Biochemist: What is the target, and what are the starting sequences?

Structural biologist: It is an AAA+ ATPase domain-containing protein from Pyrobaculum, possibly a single domain of it. The design is a 76-residue minibinder.

Target: MLKIADVARRGMTLIYGPPGSGKTSIAIRLASRVADKILWISTTEGPDLLREAAKRVGADPNQFDFYDFPRAFRQDIAKYILDRIPNYGAAVVDSVTGMTTKQTIDVVTHSALYQIAKEKPIILIAEEDTPSVAYIADHVIHVWYRKNSLGHYIRYIQLEKSRLKPPGPRYIFDIVEGAGIAYLYPIRGREEVRIVEDEKL

Starting binder: MRERERERERERERRERRRKFRKFAKKLIKENAKDPDFYGQSDLSPKMKKKIKKRMLRILMEAEDDLLDEFEEALE

Computed backbone of the complex, before any changes:
């Protein structure tokens, strides 16, 4: 896990995956290790729930300024961060879901965030694969899950792309109340096999 | 022939393979726990460390098909 956190110290990092995969928890722990003070822009959850999420993963909620940012004003996110980022070591945008390359306002917003990321780390969270953001991001972390035959969820995390190092292996992880996020054997399994099959196309 | 005997043989093989996999998973957790990053944070009590190891073993036993390649390499 710390090796994944190392890439996030510089540039723009996208964390993406389906609902319930643990993206928010991963982002909280990642941000808490890359900066002492974090500006967290939320278009989804309110500050009280995010403070509880930080406590559950063993992060200090006082490291974060959680700001509830209405989605209708998403075009203003980059300006809001730019004006305030001197007081912080990093910023998080939760979430950029639904921002696409087909709307000029979204493209301008992503480009502005990338410019800020040249000087201070920016972490973006998306609910699903957002190819336009993944194309621009310096680092892409995928968080997902599957349901086993007993109905239990198995959660995975992988560094899919980085400008600083090659893609990493899959890790199984678990969120353990009071301990944070426990890791987590690196695995080669089915994900490595799928990469080979794609190359045969 | 003896379809029931073949089924009992296959069941014994599955049990032995699962026992070997559990031993592999325990060894894997022991090796990974030497890395401080395994626990996600420092200053955890021994009780919490034991809870994390127990939880991770359960997860690995439920993720056997993800670990087949590593397991088979360990059998060699």
């Amino acid at each position: 896990m710390l090796k994944i956190a190392d890439v996030a110290r510089r540039g723009m990092t996208l964390i993406y995956g389906p609902p319930g995969s643990g993206k928010t928890s991963i982002a909280i722990r990642l941000a808490s290790r890359v900066a002492d003070k974090i500006l967290w822009i939320s278009t989804t959850e309110g500050p009280d729930l995010l403070r509880e999420a930080a406590k559950r993963v063993g992060a200090d909620p006082n490291q974060f300024d959680f700001y509830d940012f209405p989605r209708a004003f998403r075009q203003d996110i980059a300006k809001y961060i730019l004006d305030r980022i001197p007081n912080y070591g990093a910023a998080v945008v939760d979430s950029v879901t639904g921002m696409t390359t087909k709307q000029t306002i979204d493209v301008v917003t992503h480009s502005a965030l990338y410019q800020i990321a040249k000087e201070k780390p920016i972490i973006l969270i998306a609910e699903e694969d957002t190819p336009s953001v993944a194309y621009i991001a310096d680092h892409v972390i995928h968080v997902w899950y599957r349901k086993n035959s007993l109905g239990h969820y198995i959660r995975y995390i992988q560094l899919e792309k980085s400008r600083l190092k090659p893609p990493g292996p899959r890790y199984i992880f678990d969120i353990v109340e009071g301990a944070g996020i426990a890791y987590l054997y690196p695995i080669r399994g089915r994900e490595e096999v799928r990469i080979v099959e794609d190359e045969k196309l | 022939m003896r379809e029931r005997e073949r089924e009992r043989e296959r069941e014994r093989e599955r049990r032995e393979r699962r026992r070997k996999f559990r031993k592999f998973a325990k060894k894997l957790i022991k090796e990974n726990a030497k890395d401080p990053d395994f626990y996600g944070q420092s200053d955890l009590s021994p009780k919490m460390k034991k809870k994390i190891k127990k939880r991770m073993l359960r997860i690995l036993m439920e993720a056997e098909d993800d670990l087949l390649d590593e397991f088979e390499e360990a059998l060699e």

Biochemist: Where does the binder sit?

Structural biologist: Its second helix and the preceding loop lie across target strands carrying Arg146, His152, Tyr156, Asp174 and Leu184. All structures and binding effects here are computed, not measured. Each trial mutates the parent, the best binder so far, and is compared with it.

Biochemist: What does Leu67→Arg, in the second helix, do?

Structural biologist: It is predicted to impair binding. Leu67 only grazes target Ile187, but arginine finds no lasting partner. The binder shifts, and its Asp66 loses a salt bridge to target Arg146. A long, charged side chain probably suits this nonpolar spot poorly, so leucine stays.

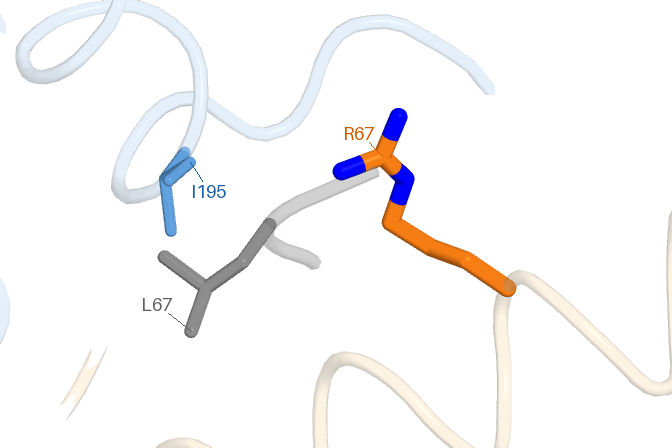
Leu67→Arg near target Ile195, with the old binder overlaid on the new pose; close-ups show old side chains gray, new ones orange and target residues blue. These views use one predicted model apiece and draw its polar contacts as dashes; some don't hold up in repeat predictions, and the text doesn't count them.

Biochemist: And Asp65→Asn, in the same helix?

Structural biologist: This mutation is predicted to improve binding and becomes the parent. Asp65 forms a salt bridge with target Arg146, whereas neutral asparagine has no consistent contact, so the local change doesn't explain the gain. It may arise elsewhere: binder Asp66 now rests against that arginine, while first-helix Leu28 and Glu31 meet target Pro186 and Ile187, respectively.

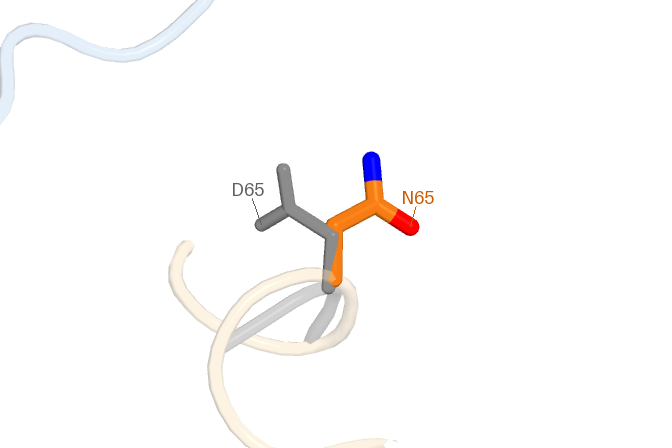
Asp65→Asn, with the old binder overlaid on the new pose and no target residue near enough to draw.

Biochemist: How about Phe24→Trp, in the first helix?

Structural biologist: The swap is predicted to diminish binding. Phe24 lies against target Val193 and Ile195, and tryptophan holds on to neither. Its larger ring presumably fits those branched side chains less well. Phenylalanine is kept.

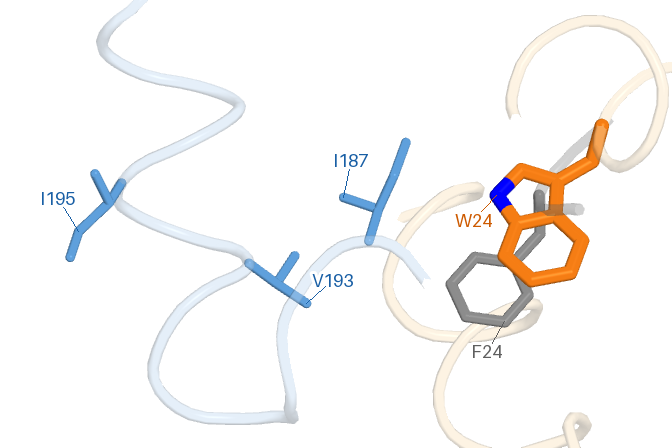
Phe24→Trp beside target Ile187, Val193 and Ile195.

Biochemist: What about Ile59→Ser + Asp66→Trp, in the second helix?

Structural biologist: The pair is predicted to destabilize the complex severely, leaving no reliable pose. In the parent, Ile59 leans on target Asp174, while Asp66 forms a salt bridge with target Arg146 and a hydrogen bond with target Tyr156. Serine removes bulk and tryptophan removes the charge; either could be responsible. Both are dropped.

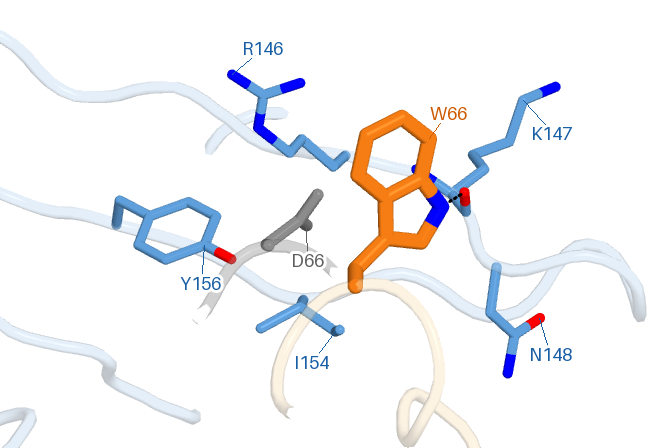
Asp66→Trp with target Arg146, Asn148, Ile154 and Tyr156.

Biochemist: And Glu62→Tyr, on that helix too?

Structural biologist: It is predicted to impair binding greatly. Glu62 hydrogen-bonds to target Asn148 and His152. Tyrosine lies against target His152 and Ile154 and keeps a backbone bond to the asparagine, but loses the bond to the histidine. Ring contact apparently cannot replace the carboxylate's polar pairing, so glutamate remains.

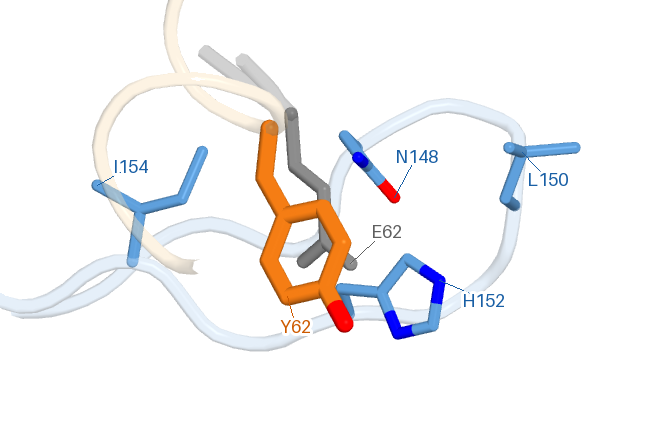
Glu62→Tyr among target Asn148, Leu150, His152 and Ile154.

Biochemist: What happens with Glu70→Arg, farther along?

Structural biologist: The reversal is predicted to diminish binding sharply. Glu70 forms a salt bridge with target Arg170 and touches target Pro186 and Arg188. Arginine forfeits that bridge and brings positive charge close to target Arg188, where repulsion is likely. The parent stands.

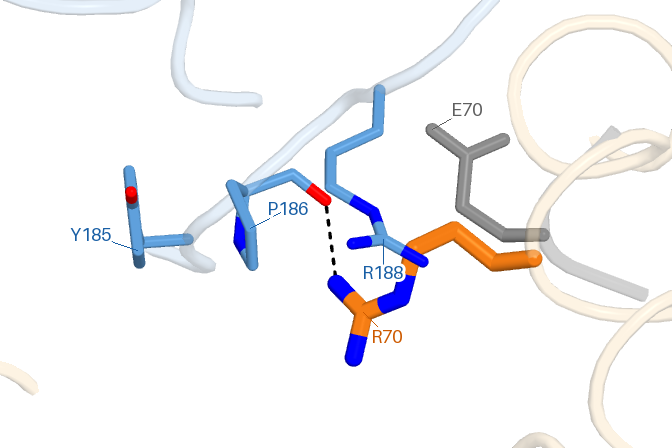
Glu70→Arg near target Tyr185, Pro186 and Arg188, with the old binder overlaid on the new pose.

Biochemist: And Glu31→Lys, in the first helix?

Structural biologist: This is predicted to destabilize the complex markedly and is discarded. Glu31 rests against target Ile187 and Glu192. Lysine might seem a natural partner for that acid, yet it makes no stable contact, and binder Leu28 slips off target Pro186. Simple charge matching doesn't explain this result.

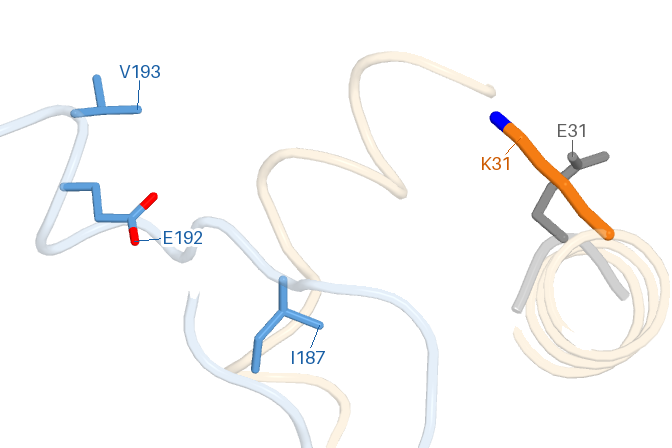
Glu31→Lys beside target Ile187, Glu192 and Val193.

Biochemist: What of Phe24→Trp + Gln41→Phe, the latter in the connecting loop?

Structural biologist: Together they are predicted to impair binding heavily. Trp24 again loses target Val193 and Ile195, merely brushing Ile187. Gln41 touches target Ala179, and phenylalanine extends that contact to target Arg29, Gly58 and Gly180. Still, the pair fares worse than Trp24 alone, suggesting that the loop's new ring adds to the cost. Neither is retained.

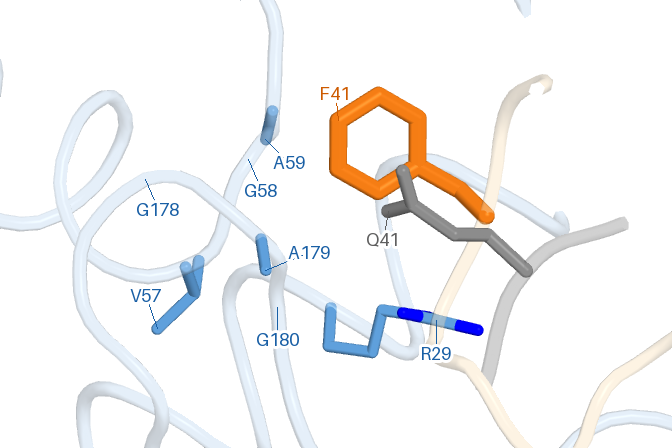
Gln41→Phe with target Arg29, Gly58, Ala179 and Gly180.

Biochemist: And Lys20→Leu + Glu76→Arg, in the first helix and at the C-terminus?

Structural biologist: The combination is predicted to boost binding and becomes the parent. Leu20 trades lysine's salt bridge with target Glu197 for light contact with target Ile195, Glu199 and Lys200. Glu76 only skims target Arg194, whereas Arg76 makes a backbone hydrogen bond to it. Binder Arg19 also gains hydrogen bonds to the backbone of target Glu199 and Leu201. The target's tail seems better held, though neither mutation can be credited alone.

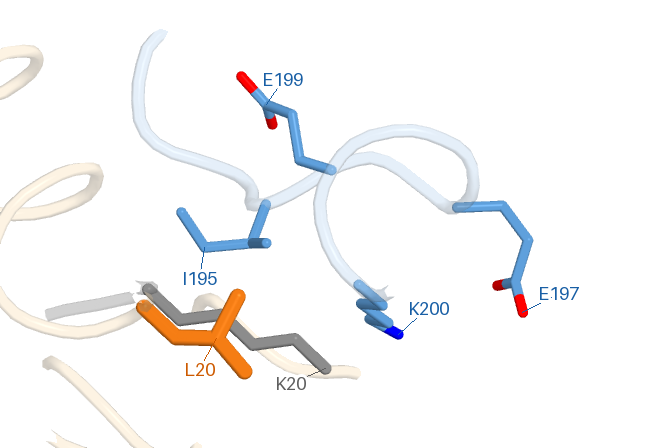
Lys20→Leu near target Ile195, Glu197, Glu199 and Lys200.

Biochemist: How does Phe38→Met + Ile52→Val fare, in the loop and second helix?

Structural biologist: It is predicted to diminish binding substantially. Phe38 touches target Leu184 and shares a backbone-to-backbone hydrogen bond with target Tyr183, while methionine merely rests against that tyrosine. Val52 keeps isoleucine's contact with target Val176. The lost backbone pairing is a plausible cause, but the mutations aren't separated, and both are dropped.

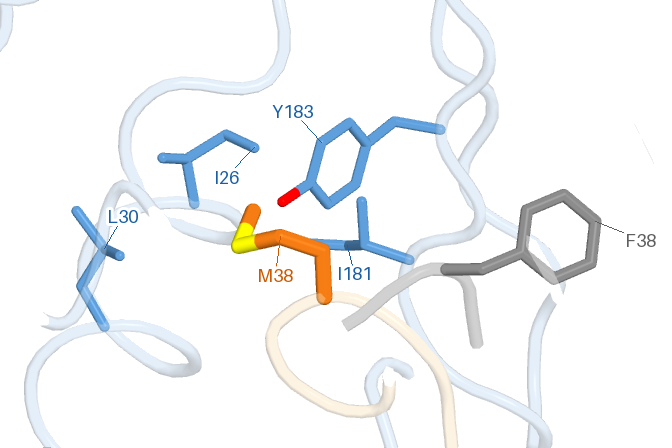
Phe38→Met near target Ile26, Leu30, Ile181 and Tyr183, with the old binder overlaid on the new pose.

Biochemist: What about Ile29→Asp, in the first helix?

Structural biologist: It is predicted to destabilize the complex drastically, with no trustworthy pose emerging. Ile29 makes only glancing contact with target Leu184, which hardly explains so large a loss. A charge in this nonpolar position may disturb the binder's own fold. Isoleucine stays.

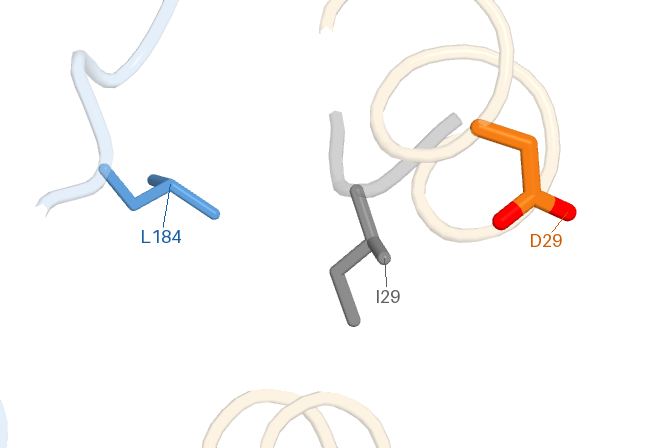
Ile29→Asp near target Leu184, with the variant overlaid on the parent's pose.

Biochemist: And Leu20→Lys + Met56→Phe, one in each helix?

Structural biologist: These are predicted to impair binding considerably and are discarded. The restored lysine lacks leucine's light contacts and finds no lasting partner. Met56 touches target Ala182 and Leu184; phenylalanine also reaches target Ile172, Phe173, Asp174 and Tyr183. Binder Arg19 meanwhile releases the target's tail. The ring may crowd the strands, or the reversion may be to blame.

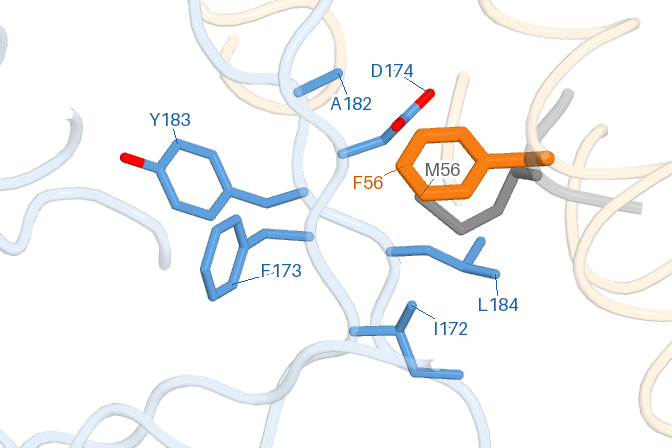
Met56→Phe against target Ile172, Asp174, Ala182 and Leu184.

Biochemist: What does Gln41→Trp do in the loop?

Structural biologist: It is predicted to diminish binding greatly. In this parent, Gln41 hydrogen-bonds to target Arg29 and touches target Ala179. Tryptophan keeps neither contact, and binder Phe38 loses its backbone bond to target Tyr183. As with phenylalanine earlier, an aromatic ring seems a poor substitute for the slim amide, which is retained.

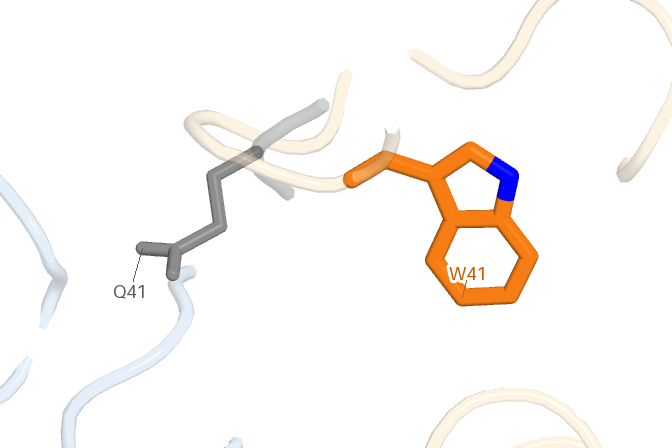
Gln41→Trp, with the old binder overlaid on the new pose and no target residue near enough to draw.

Biochemist: And Leu60→Gln + Glu62→Tyr, in the second helix?

Structural biologist: The pair is predicted to destabilize the complex strongly and is set aside. Gln60 touches target Leu184 just as leucine does, though with a polar group. Tyr62 again gives up the hydrogen bond to target His152 while lying against it and Ile154. Tyrosine alone is costly in an earlier parent, so glutamine's share is unclear.

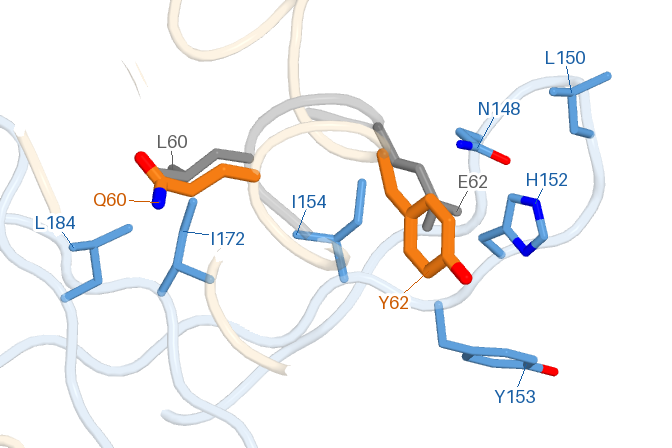
Leu60→Gln + Glu62→Tyr with target Asn148, His152, Ile154 and Leu184.

Biochemist: How about Arg55→Lys, in that helix?

Structural biologist: It is predicted to impair binding severely. Both side chains form a salt bridge with target Asp174, but only arginine also lies against target Val176. With lysine, binder Phe38 loses its backbone bond to target Tyr183, and binder Met48 leaves target Ala179. Arginine's reach and flat end probably matter alongside its charge, so it stays.

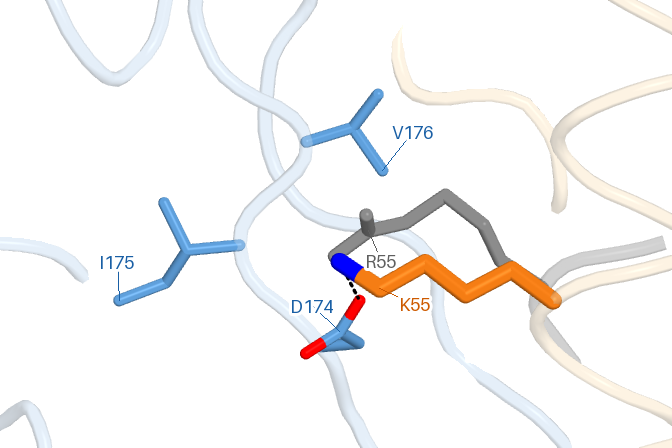
Arg55→Lys beside target Asp174, Ile175 and Val176.

Biochemist: And Glu70→Gln?

Structural biologist: This is predicted to diminish binding markedly and is not kept. Glutamine has nearly glutamate's shape, yet it loses the salt bridge to target Arg170 and only brushes target Pro186, Ile187 and Arg188. Taken with the arginine variant, that suggests the negative charge itself matters here.

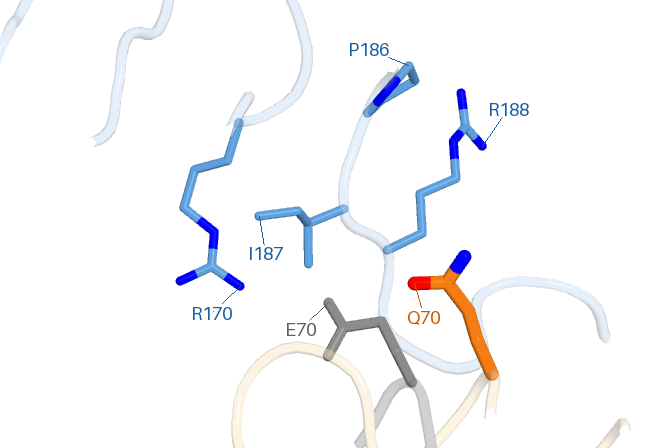
Glu70→Gln near target Arg170, Pro186, Ile187 and Arg188.

Biochemist: What about Leu28→Tyr + Asp66→Met, one in each helix?

Structural biologist: They are predicted to destabilize the complex profoundly, and no dependable pose appears. Leu28 nestles among target Pro186, Ile187 and Val193, where tyrosine may be too large. Methionine cannot reproduce Asp66's polar pairing with target Arg146 and Tyr156. Either could cause the loss, and the parent is unchanged.

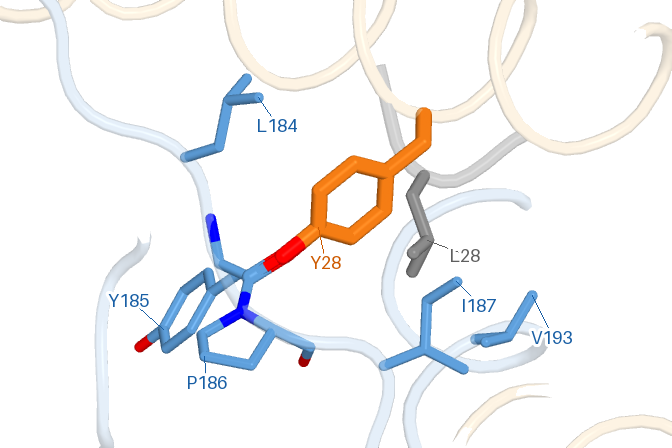
Leu28→Tyr with target Leu184, Pro186, Ile187 and Val193.

Biochemist: And Lys27→His + Leu28→Val, in the first helix?

Structural biologist: This pair is predicted to impair binding substantially and is dropped. Lys27 lies along target Val193 and Ile195, hydrogen-bonds to the backbone of target Arg194 and forms a salt bridge with target Glu199. Histidine manages only a hydrogen bond to that glutamate. Val28 loses leucine's snug fit, just skimming target Tyr185 and Ile187. Both replacements may be too short, though their effects aren't separable.

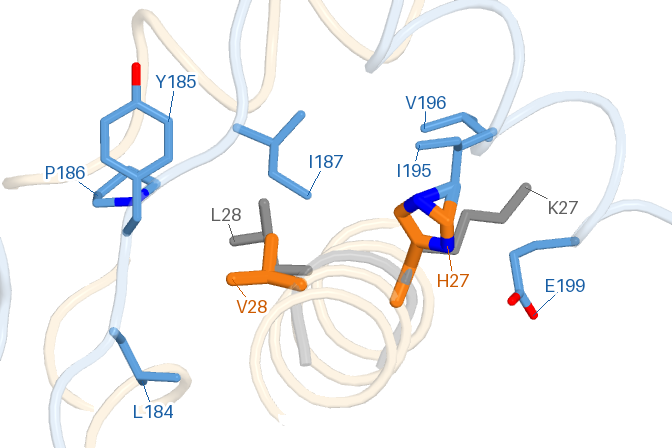
Lys27→His + Leu28→Val with target Tyr185, Ile187, Ile195 and Glu199.

Biochemist: Which design comes out best?

Structural biologist: The one carrying Lys20→Leu + Asp65→Asn + Glu76→Arg. It is predicted to improve binding greatly over the start, and its interface is modelled with confidence.

Final binder: MRERERERERERERRERRRLFRKFAKKLIKENAKDPDFYGQSDLSPKMKKKIKKRMLRILMEAENDLLDEFEEALR

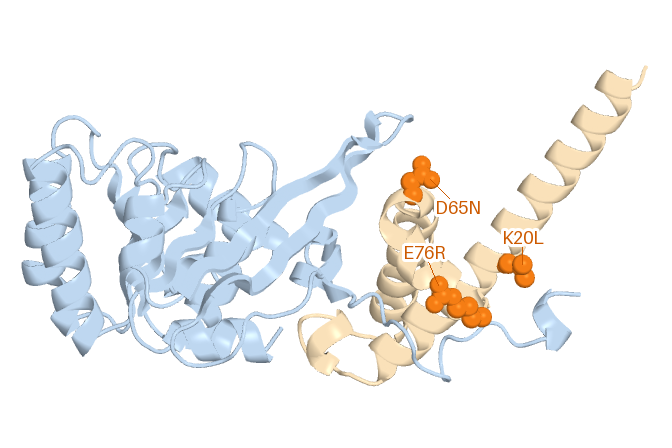
The final complex, with the target pale blue, the binder pale orange and side chains that differ from the start as orange spheres.

Biochemist: So what does this target want from a binder?

Structural biologist: Along the second helix, the predictions favor specific polar partners: Arg55 for target Asp174, Glu62 for target Asn148 and His152, and Glu70 for target Arg170. Binder Asp66 pairs with target Arg146 and Tyr156, though it is never changed alone, while neutral asparagine is preferred to aspartate at binder position 65.

Nonpolar contact supplies much of the rest. Binder Phe24 and Leu28 cover the target stretch from Pro186 to Ile195, Met56 and Leu60 meet target Leu184, and Leu67 meets target Ile172 and Pro186. The predictions also favor keeping binder Glu31, the loop's slim Gln41 and Phe38's backbone pairing with target Tyr183. Binder Leu20 and Arg76 are favored as a pair, with Arg19 and Lys27 helping to hold the target's tail.

They disfavor bigger aromatic side chains at binder positions 24, 41 and 62, aspartate at 29, lysine at 31 or 55, arginine at 67 and loss of the acid at 70. Matching shape and chemistry appears to matter more than simply touching more of the target.